# Substitutions in a nanobody against a putative anti-sigma factor

The target is a putative anti-sigma regulatory factor, a serine/threonine protein kinase from Desulfocurvibacter africanus.

Target sequence: MAERHIILSGDLTQLEKLSRFVDSFGREHDLPTPLIFELNLALDELVTNIITHGSRGGDLSWISVSLCRTEEELLAVVEDDGQAFDPCQAEAPDLLCSLEERCIGGLGIHLVRNLTDAMCYERIGDRNRITLVKKAKPSCG

Starting nanobody, numbered sequentially along its chain: DVQLVESGGGLVQPGGSLRLSCAASESTYIYFARAWYRQGPGEQRELVAVIYRFGYALYADSVKGRFTISRDNAKNMVYLLMSNLRPEDTAVYYCNRGDSGPWGQGTQVTVSS

Predicted complex (target, then binder):
Amino acid sequence: MAERHIILSGDLTQLEKLSRFVDSFGREHDLPTPLIFELNLALDELVTNIITHGSRGGDLSWISVSLCRTEEELLAVVEDDGQAFDPCQAEAPDLLCSLEERCIGGLGIHLVRNLTDAMCYERIGDRNRITLVKKAKPSCG
Amino acid sequence: DVQLVESGGGLVQPGGSLRLSCAASESTYIYFARAWYRQGPGEQRELVAVIYRFGYALYADSVKGRFTISRDNAKNMVYLLMSNLRPEDTAVYYCNRGDSGPWGQGTQVTVSS
Repeated sequence: MAERHIILSGDLTQLEKLSRFVDSFGREHDLPTPLIFELNLALDELVTNIITHGSRGGDLSWISVSLCRTEEELLAVVEDDGQAFDPCQAEAPDLLCSLEERCIGGLGIHLVRNLTDAMCYERIGDRNRITLVKKAKPSCG
Repeated sequence: DVQLVESGGGLVQPGGSLRLSCAASESTYIYFARAWYRQGPGEQRELVAVIYRFGYALYADSVKGRFTISRDNAKNMVYLLMSNLRPEDTAVYYCNRGDSGPWGQGTQVTVSS
């Protein structure tokens, strides 16, 4: 089981560093291009959500992204030191409802759920942890 | 102070086409999902389409197959190509960052015979 990690600061320019990290991981593990694209898209939206939410609270110093591949799964673990925020309890976007009631990051979190097989949140001490699970597509493996 | 400017609306007949444009003044908007919303007379605003940073797009069921959202990050522009327009598409169309940013004046689209 190989694991790679990266530490990002809480600003939007770090998304470019994240993309390069995901691309590098995908090349190291010979991941199919569609899987790399979906992973990039999911992590990009999740980390943008964290930066946007954490910047408003003023307490976000770092974001950690860890990627791990097994025979059956791709795991992404995203941690941050910001205020507690569970995106798993965010309402799904309502394409017909009032925009004044939409939660921050609703469009991004909806996408993350659609691109992954599981998304789990836990608060660990002063840290948020989100685990994304994406089952490996077996046929070319 | 961030400003979004919608343009390209107008009066068209059913079956016609229009292309809406959204200009954003702040460069950080290239990092966000971008979206088009619309608000018909007496109605709440509804999401029409969203495009994410890498070009992935989602659409409301009512416009699938007829509308196409796109973005040009070099120009910080978002577009909505509307085809096969129907009277129920009549609304003021707004672009937004897809979270809770400010709203512009929007651009009126009117579809009538």

Nothing here is measured in a lab: every structure and every outcome is a computed prediction.

## Position 98 and the CDR2 loop

Q: After G98I in the binder's CDR3, does predicted binding go down?

A: No, it stays about level. Gly98 only grazes the target's Leu107, whereas isoleucine rests against it. But the binder shifts, and among other changes its Leu47 loses a backbone hydrogen bond to the target's Leu95. Gains and losses may cancel. The starting design remains the parent, the best so far, on which the next round builds.

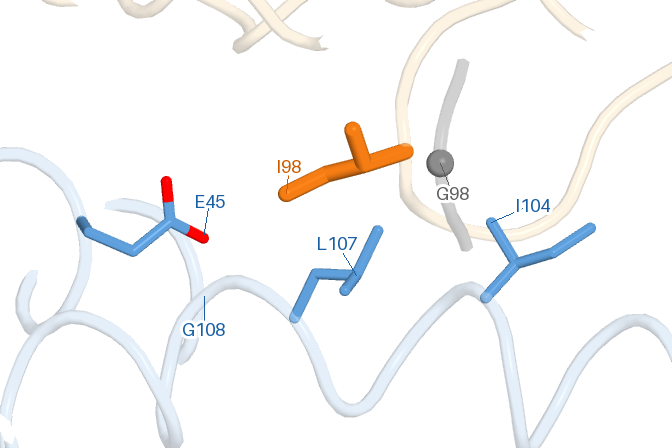
G98I near target Ile104 and Leu107, with the old side chain gray, the new one orange and target residues blue. Here and below, any dashes link polar atoms that lie close in one sampled model; the discussion ignores those that don't recur across predictions.

Q: Would Y56F, in CDR2, count as an affinity-maturing change?

A: No, predicted affinity stays flat. Phenylalanine keeps the tyrosine's contacts with the target's Leu41 and Leu111 and adds Phe37, while the binder moves and lets go of target Leu95 and Leu96. The hydroxyl seems dispensable on this nonpolar patch, but the parent keeps Tyr56.

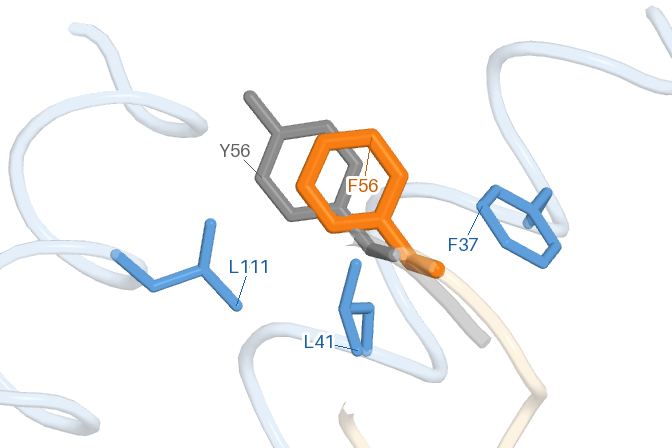
Y56F with target Phe37, Leu41 and Leu111.

Q: Would F54L, also in CDR2, compromise the binder's hold?

A: Unlikely; the hold is predicted to tighten. Leucine gives up the ring's contact with the target's Phe37 but still lies against Asn40, Leu41 and Asp44, and the binder's Arg53 now leans on target Leu15. A smaller hydrophobic side chain may let the loop settle better against the helix. F54L is carried forward in the new parent.

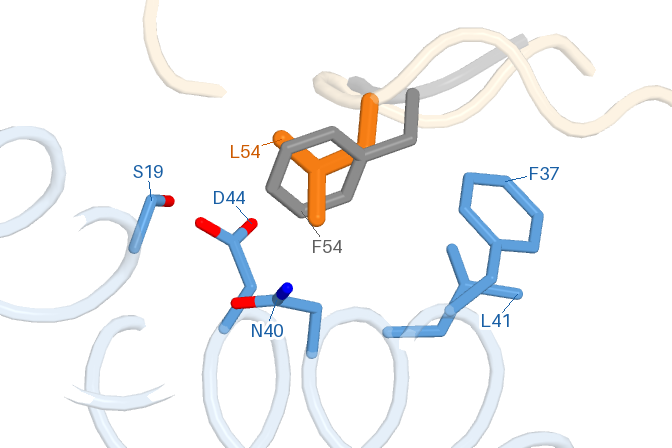
F54L with target Phe37, Asn40, Leu41 and Asp44.

Q: Is G98I deleterious now that the parent carries Leu54?

A: Yes, it is predicted to be. Isoleucine presses on the target's Ile104 and Leu107, which glycine only brushes, but the binder's Leu54 loses target Leu41. Bulk in CDR3 may unseat CDR2, so a substitution tolerated in one parent can be costly in another. Gly98 stays.

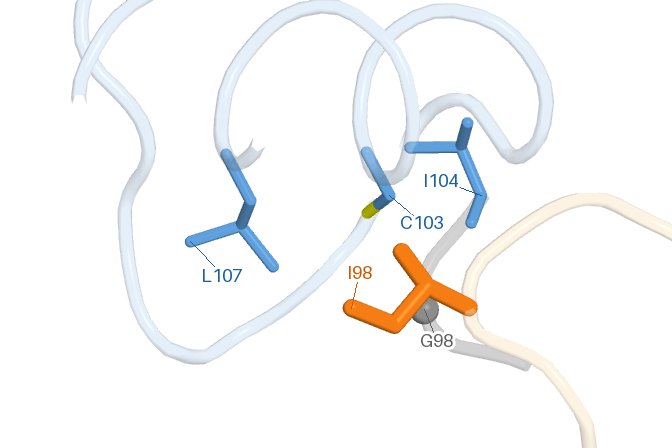
G98I with target Cys103, Ile104 and Leu107.

Q: Would Y52E, in CDR2, leave the binder binding any differently from the parent?

A: Yes, far more weakly, by prediction. Tyr52 lies against the target's Glu45 and Leu111 and hydrogen-bonds to the backbone of Leu107. With glutamate, no reliable arrangement of the complex emerges. Losing the ring and bringing negative charge near Glu45 are both plausible causes. The parent is unchanged.

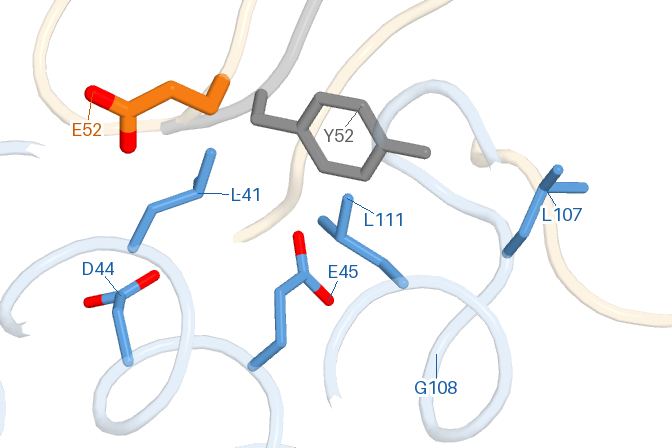
Y52E with target Asp44, Glu45, Leu107 and Leu111.

Q: Would R53S, next along the loop, disrupt binding?

A: Yes, predicted binding weakens. Arg53 forms salt bridges with the target's Glu16 and Asp44, and hydrogen-bonds to Ser19 and the backbone of Leu15. Serine manages only a hydrogen bond to Asp44. Spanning these acidic residues appears to take arginine's length and positive charge, and the parent retains it.

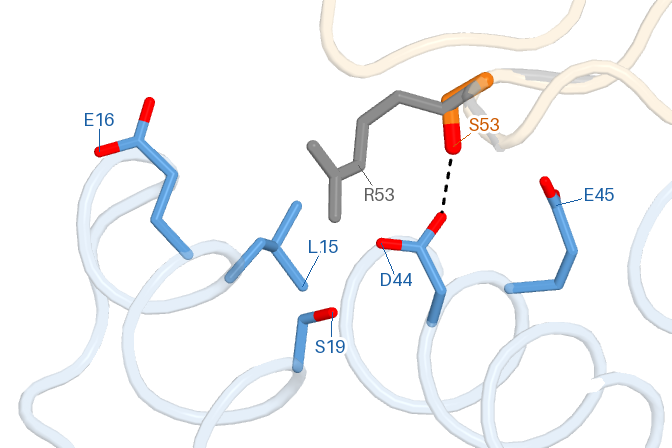
R53S with target Leu15, Glu16, Ser19 and Asp44.

## Contacts across the three loops

Q: Does predicted binding fall after D99W in CDR3?

A: Yes, it falls. Asp99 sits against Gly105 in a target loop, while tryptophan meets Leu107 instead and the binder changes position. The large ring may be hard to fit beside that loop, despite its hydrophobic contact. Asp99 stays.

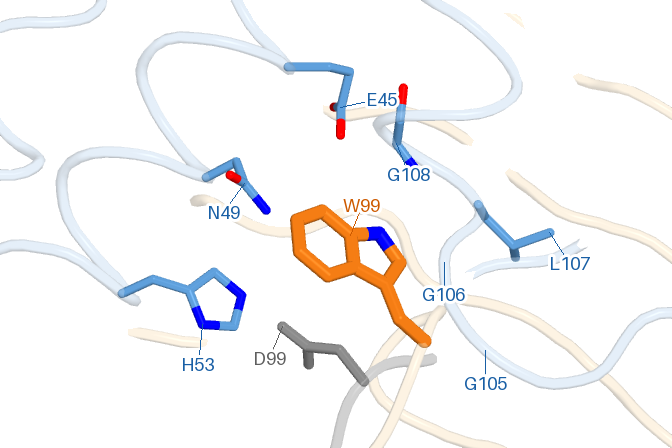
D99W with target Gly105, Gly106 and Leu107.

Q: Would Y31E, in CDR1, mature affinity?

A: No, predicted affinity erodes sharply. Tyr31 covers Leu12, Thr13 and Leu15 on a target helix, and the glutamate variant cannot be placed on the target with confidence. A charged side chain is probably a poor replacement for a ring on this largely nonpolar surface. The substitution is dropped.

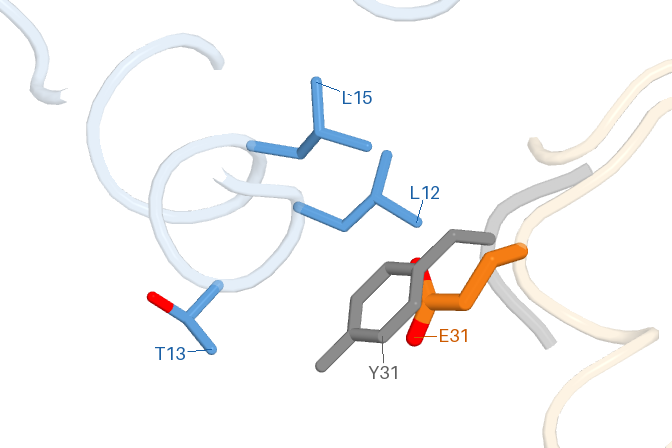
Y31E with target Leu12, Thr13 and Leu15.

Q: Is Y52M likely to loosen the binder's grip?

A: Yes, the modelled grip loosens. Methionine reaches the target's Leu41, Glu45, Leu107 and Leu111, but the hydrogen bond to the Leu107 backbone disappears and the binder shifts. Hydrophobic contact alone apparently cannot replace a rigid ring with a hydroxyl at its tip. The parent keeps Tyr52.

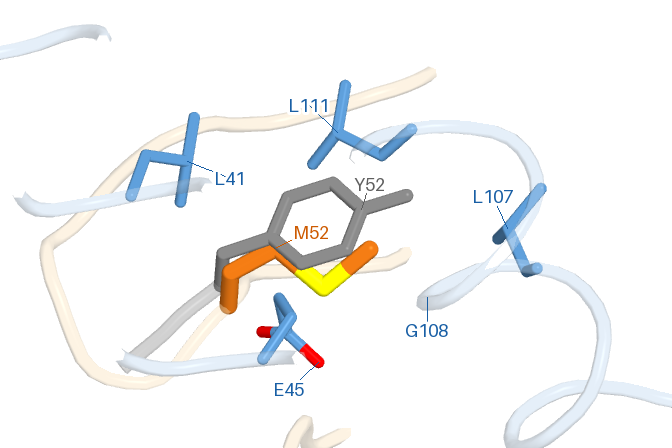
Y52M with target Leu41, Glu45, Leu107 and Leu111.

Q: Is L54G deleterious to binding?

A: Yes, according to the prediction. Leucine's contacts with the target's Asn40, Leu41 and Asp44 vanish, and glycine makes no lasting ones of its own. Together with the F54L round, this suggests that the position suits a medium-sized side chain. Leu54 stays.

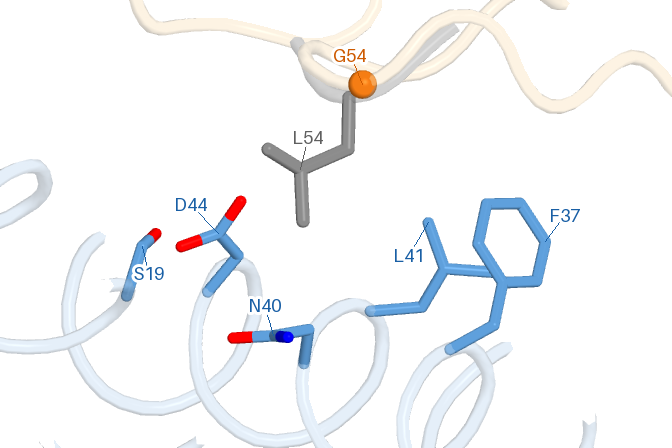
L54G with target Asn40, Leu41 and Asp44.

Q: Would F32L, in CDR1, make binding any different from the parent's?

A: No, predicted binding is essentially the same. Phe32 rests on the target's Leu12 and Thr48; leucine merely skims these and Thr52 as the binder adjusts its position. The lighter contacts do not explain the level result, though a sizeable hydrophobic group may be enough. The parent keeps Phe32.

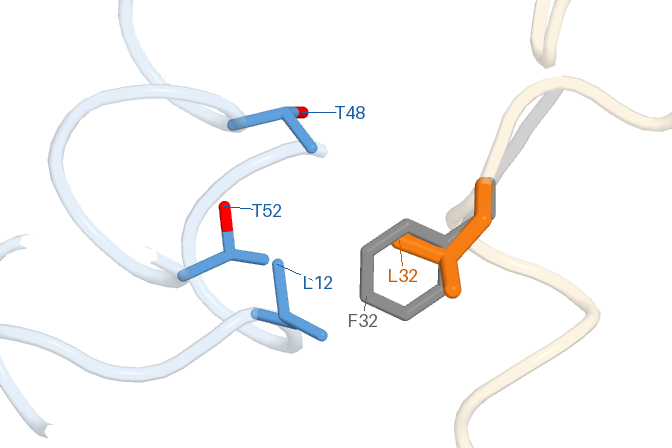
F32L with target Leu12, Thr48 and Thr52.

Q: Would Y52H disrupt binding?

A: Yes, the predicted disruption is severe. Histidine touches the target's Leu41, Asp44 and Glu45 and hydrogen-bonds to Asp44, abandoning Leu107 and Leu111. The binder shifts, and its Arg53 no longer lies snugly against target Asp44. A shorter, more polar ring seems to find different partners at the expense of tyrosine's. Tyr52 stays.

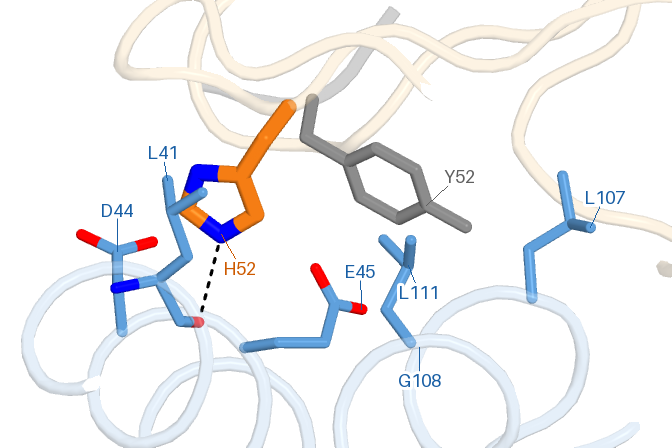
Y52H with target Leu41, Asp44, Glu45 and Leu107.

## CDR3 and the target's helices

Q: After S100G in CDR3, does predicted binding go down?

A: No, it goes up instead. Ser100 has no consistent contact with the target, and glycine only brushes its Gly105, so the contacts hardly explain the gain. Glycine's backbone freedom might help CDR3 sit beside the target's loop. S100G joins F54L in the new parent.

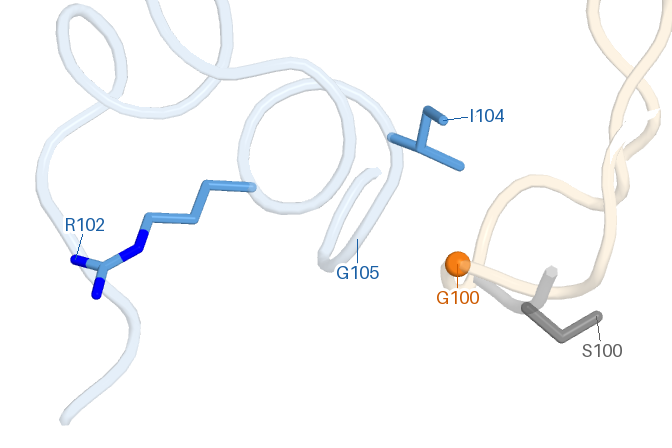
S100G with target Arg102, Ile104 and Gly105.

Q: Would F32T be an affinity-maturing change?

A: No, predicted affinity declines. Threonine loses the target's Leu12 and scarcely reaches Thr48, while the binder's Tyr31 slips off target Thr13. Since leucine is tolerated here in the earlier parent, threonine is probably too small or too polar. Phe32 stays.

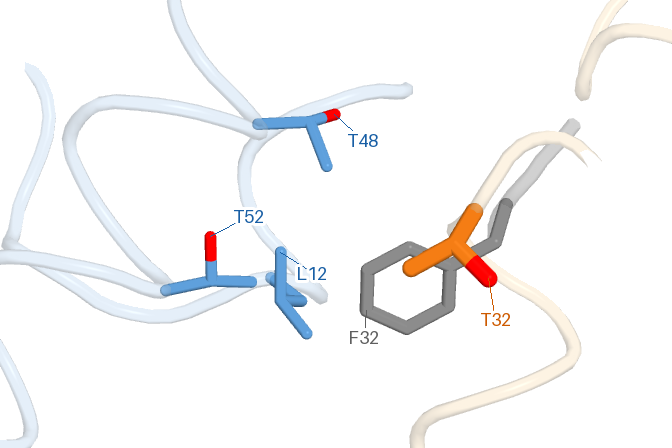
F32T with target Leu12, Thr48 and Thr52.

Q: Would Y52T compromise the hold on the target?

A: Yes, the predicted hold is much weaker. Threonine contacts only the target's Leu41, leaving Glu45, Leu107 and Leu111 behind along with the backbone hydrogen bond. The binder shifts, and although its Arg53 gains a salt bridge to target Glu16, that does not compensate. Threonine likely lacks the reach, and the parent is unchanged.

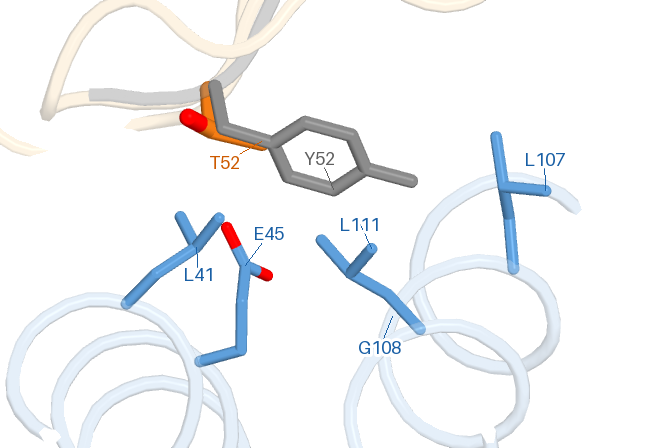
Y52T with target Leu41, Glu45, Leu107 and Leu111.

Q: Is T28D, in CDR1, deleterious?

A: No, it is predicted to be neutral. Thr28 leans on the target's Leu12, while aspartate makes only glancing contact. That contact seems to contribute little, and a charge is tolerated here. With nothing gained, the parent keeps Thr28.

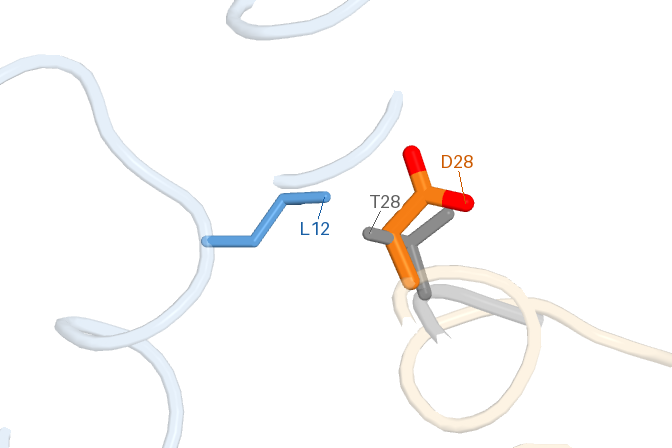
T28D with target Leu12.

## CDR2 beside the target's Leu107

Q: Would Y52D bind any differently from the parent?

A: Yes, it is expected to bind far more weakly. Tyrosine's contacts with the target's Glu45, Leu107 and Leu111 give way to a complex too uncertain to interpret. Like glutamate, aspartate presumably loses the ring's fit while adding charge near an acidic residue. Tyr52 stays.

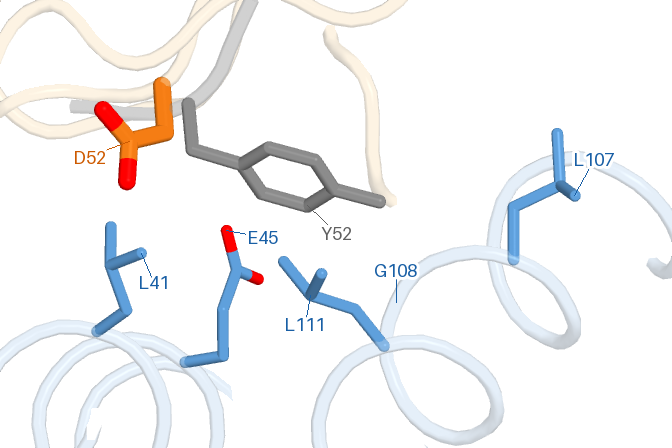
Y52D with target Glu45, Leu107 and Leu111.

Q: Would V50D, in CDR2, disrupt binding?

A: Yes, predicted binding suffers greatly. Val50 nestles against the target's Leu107, and with aspartate no dependable binding position is found. Burying a carboxylate against leucine would strip away its water without offering a polar partner, which may account for the loss. The parent keeps Val50.

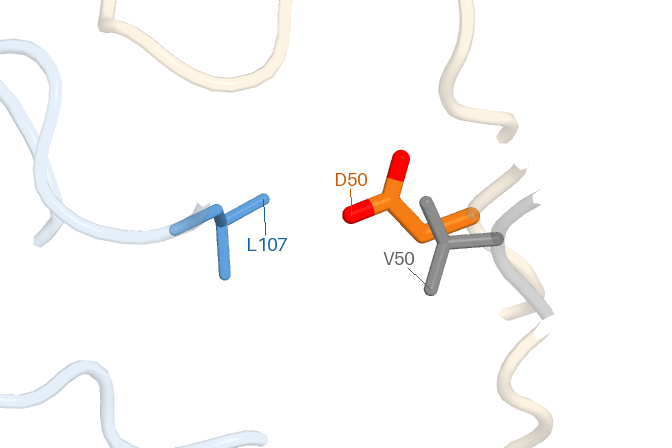
V50D with target Leu107.

## What this target wants

The best design carries F54L and S100G. It is predicted to bind far better than the start, with moderate confidence in the modelled interface.

Final sequence: DVQLVESGGGLVQPGGSLRLSCAASESTYIYFARAWYRQGPGEQRELVAVIYRLGYALYADSVKGRFTISRDNAKNMVYLLMSNLRPEDTAVYYCNRGDGGPWGQGTQVTVSS

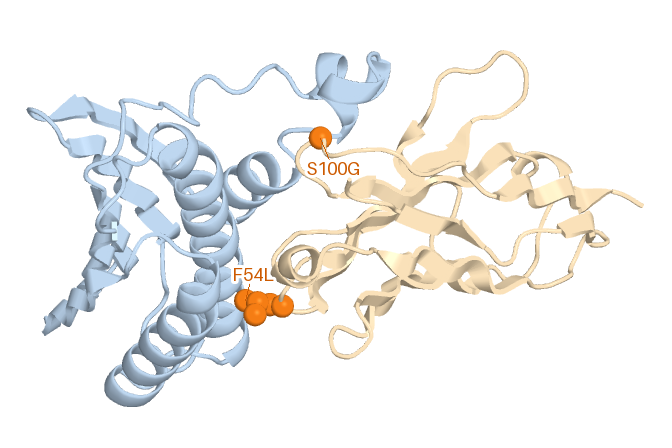
The final complex, with the target pale blue, the binder pale orange and side chains that differ from the start as orange spheres.

The predictions favor an interface centered on CDR2. The binder's Tyr52 both fits among target Glu45, Leu107 and Leu111 and hydrogen-bonds to the backbone, and every replacement tried fares worse. Around it, they favor nonpolar Val50 against target Leu107, long, positive Arg53 toward target Asp44, and leucine at 54 over phenylalanine or glycine. Tyrosine and phenylalanine both serve at 56.

In CDR1, the predictions favor Tyr31 over the target's Leu12 and Leu15, with a sizeable hydrophobic residue at 32. In CDR3, they favor glycine at 100 and no added bulk at 98 or 99. Above all, they argue against acidic side chains at binder positions 31, 50 and 52, and against short or polar substitutes for Tyr52.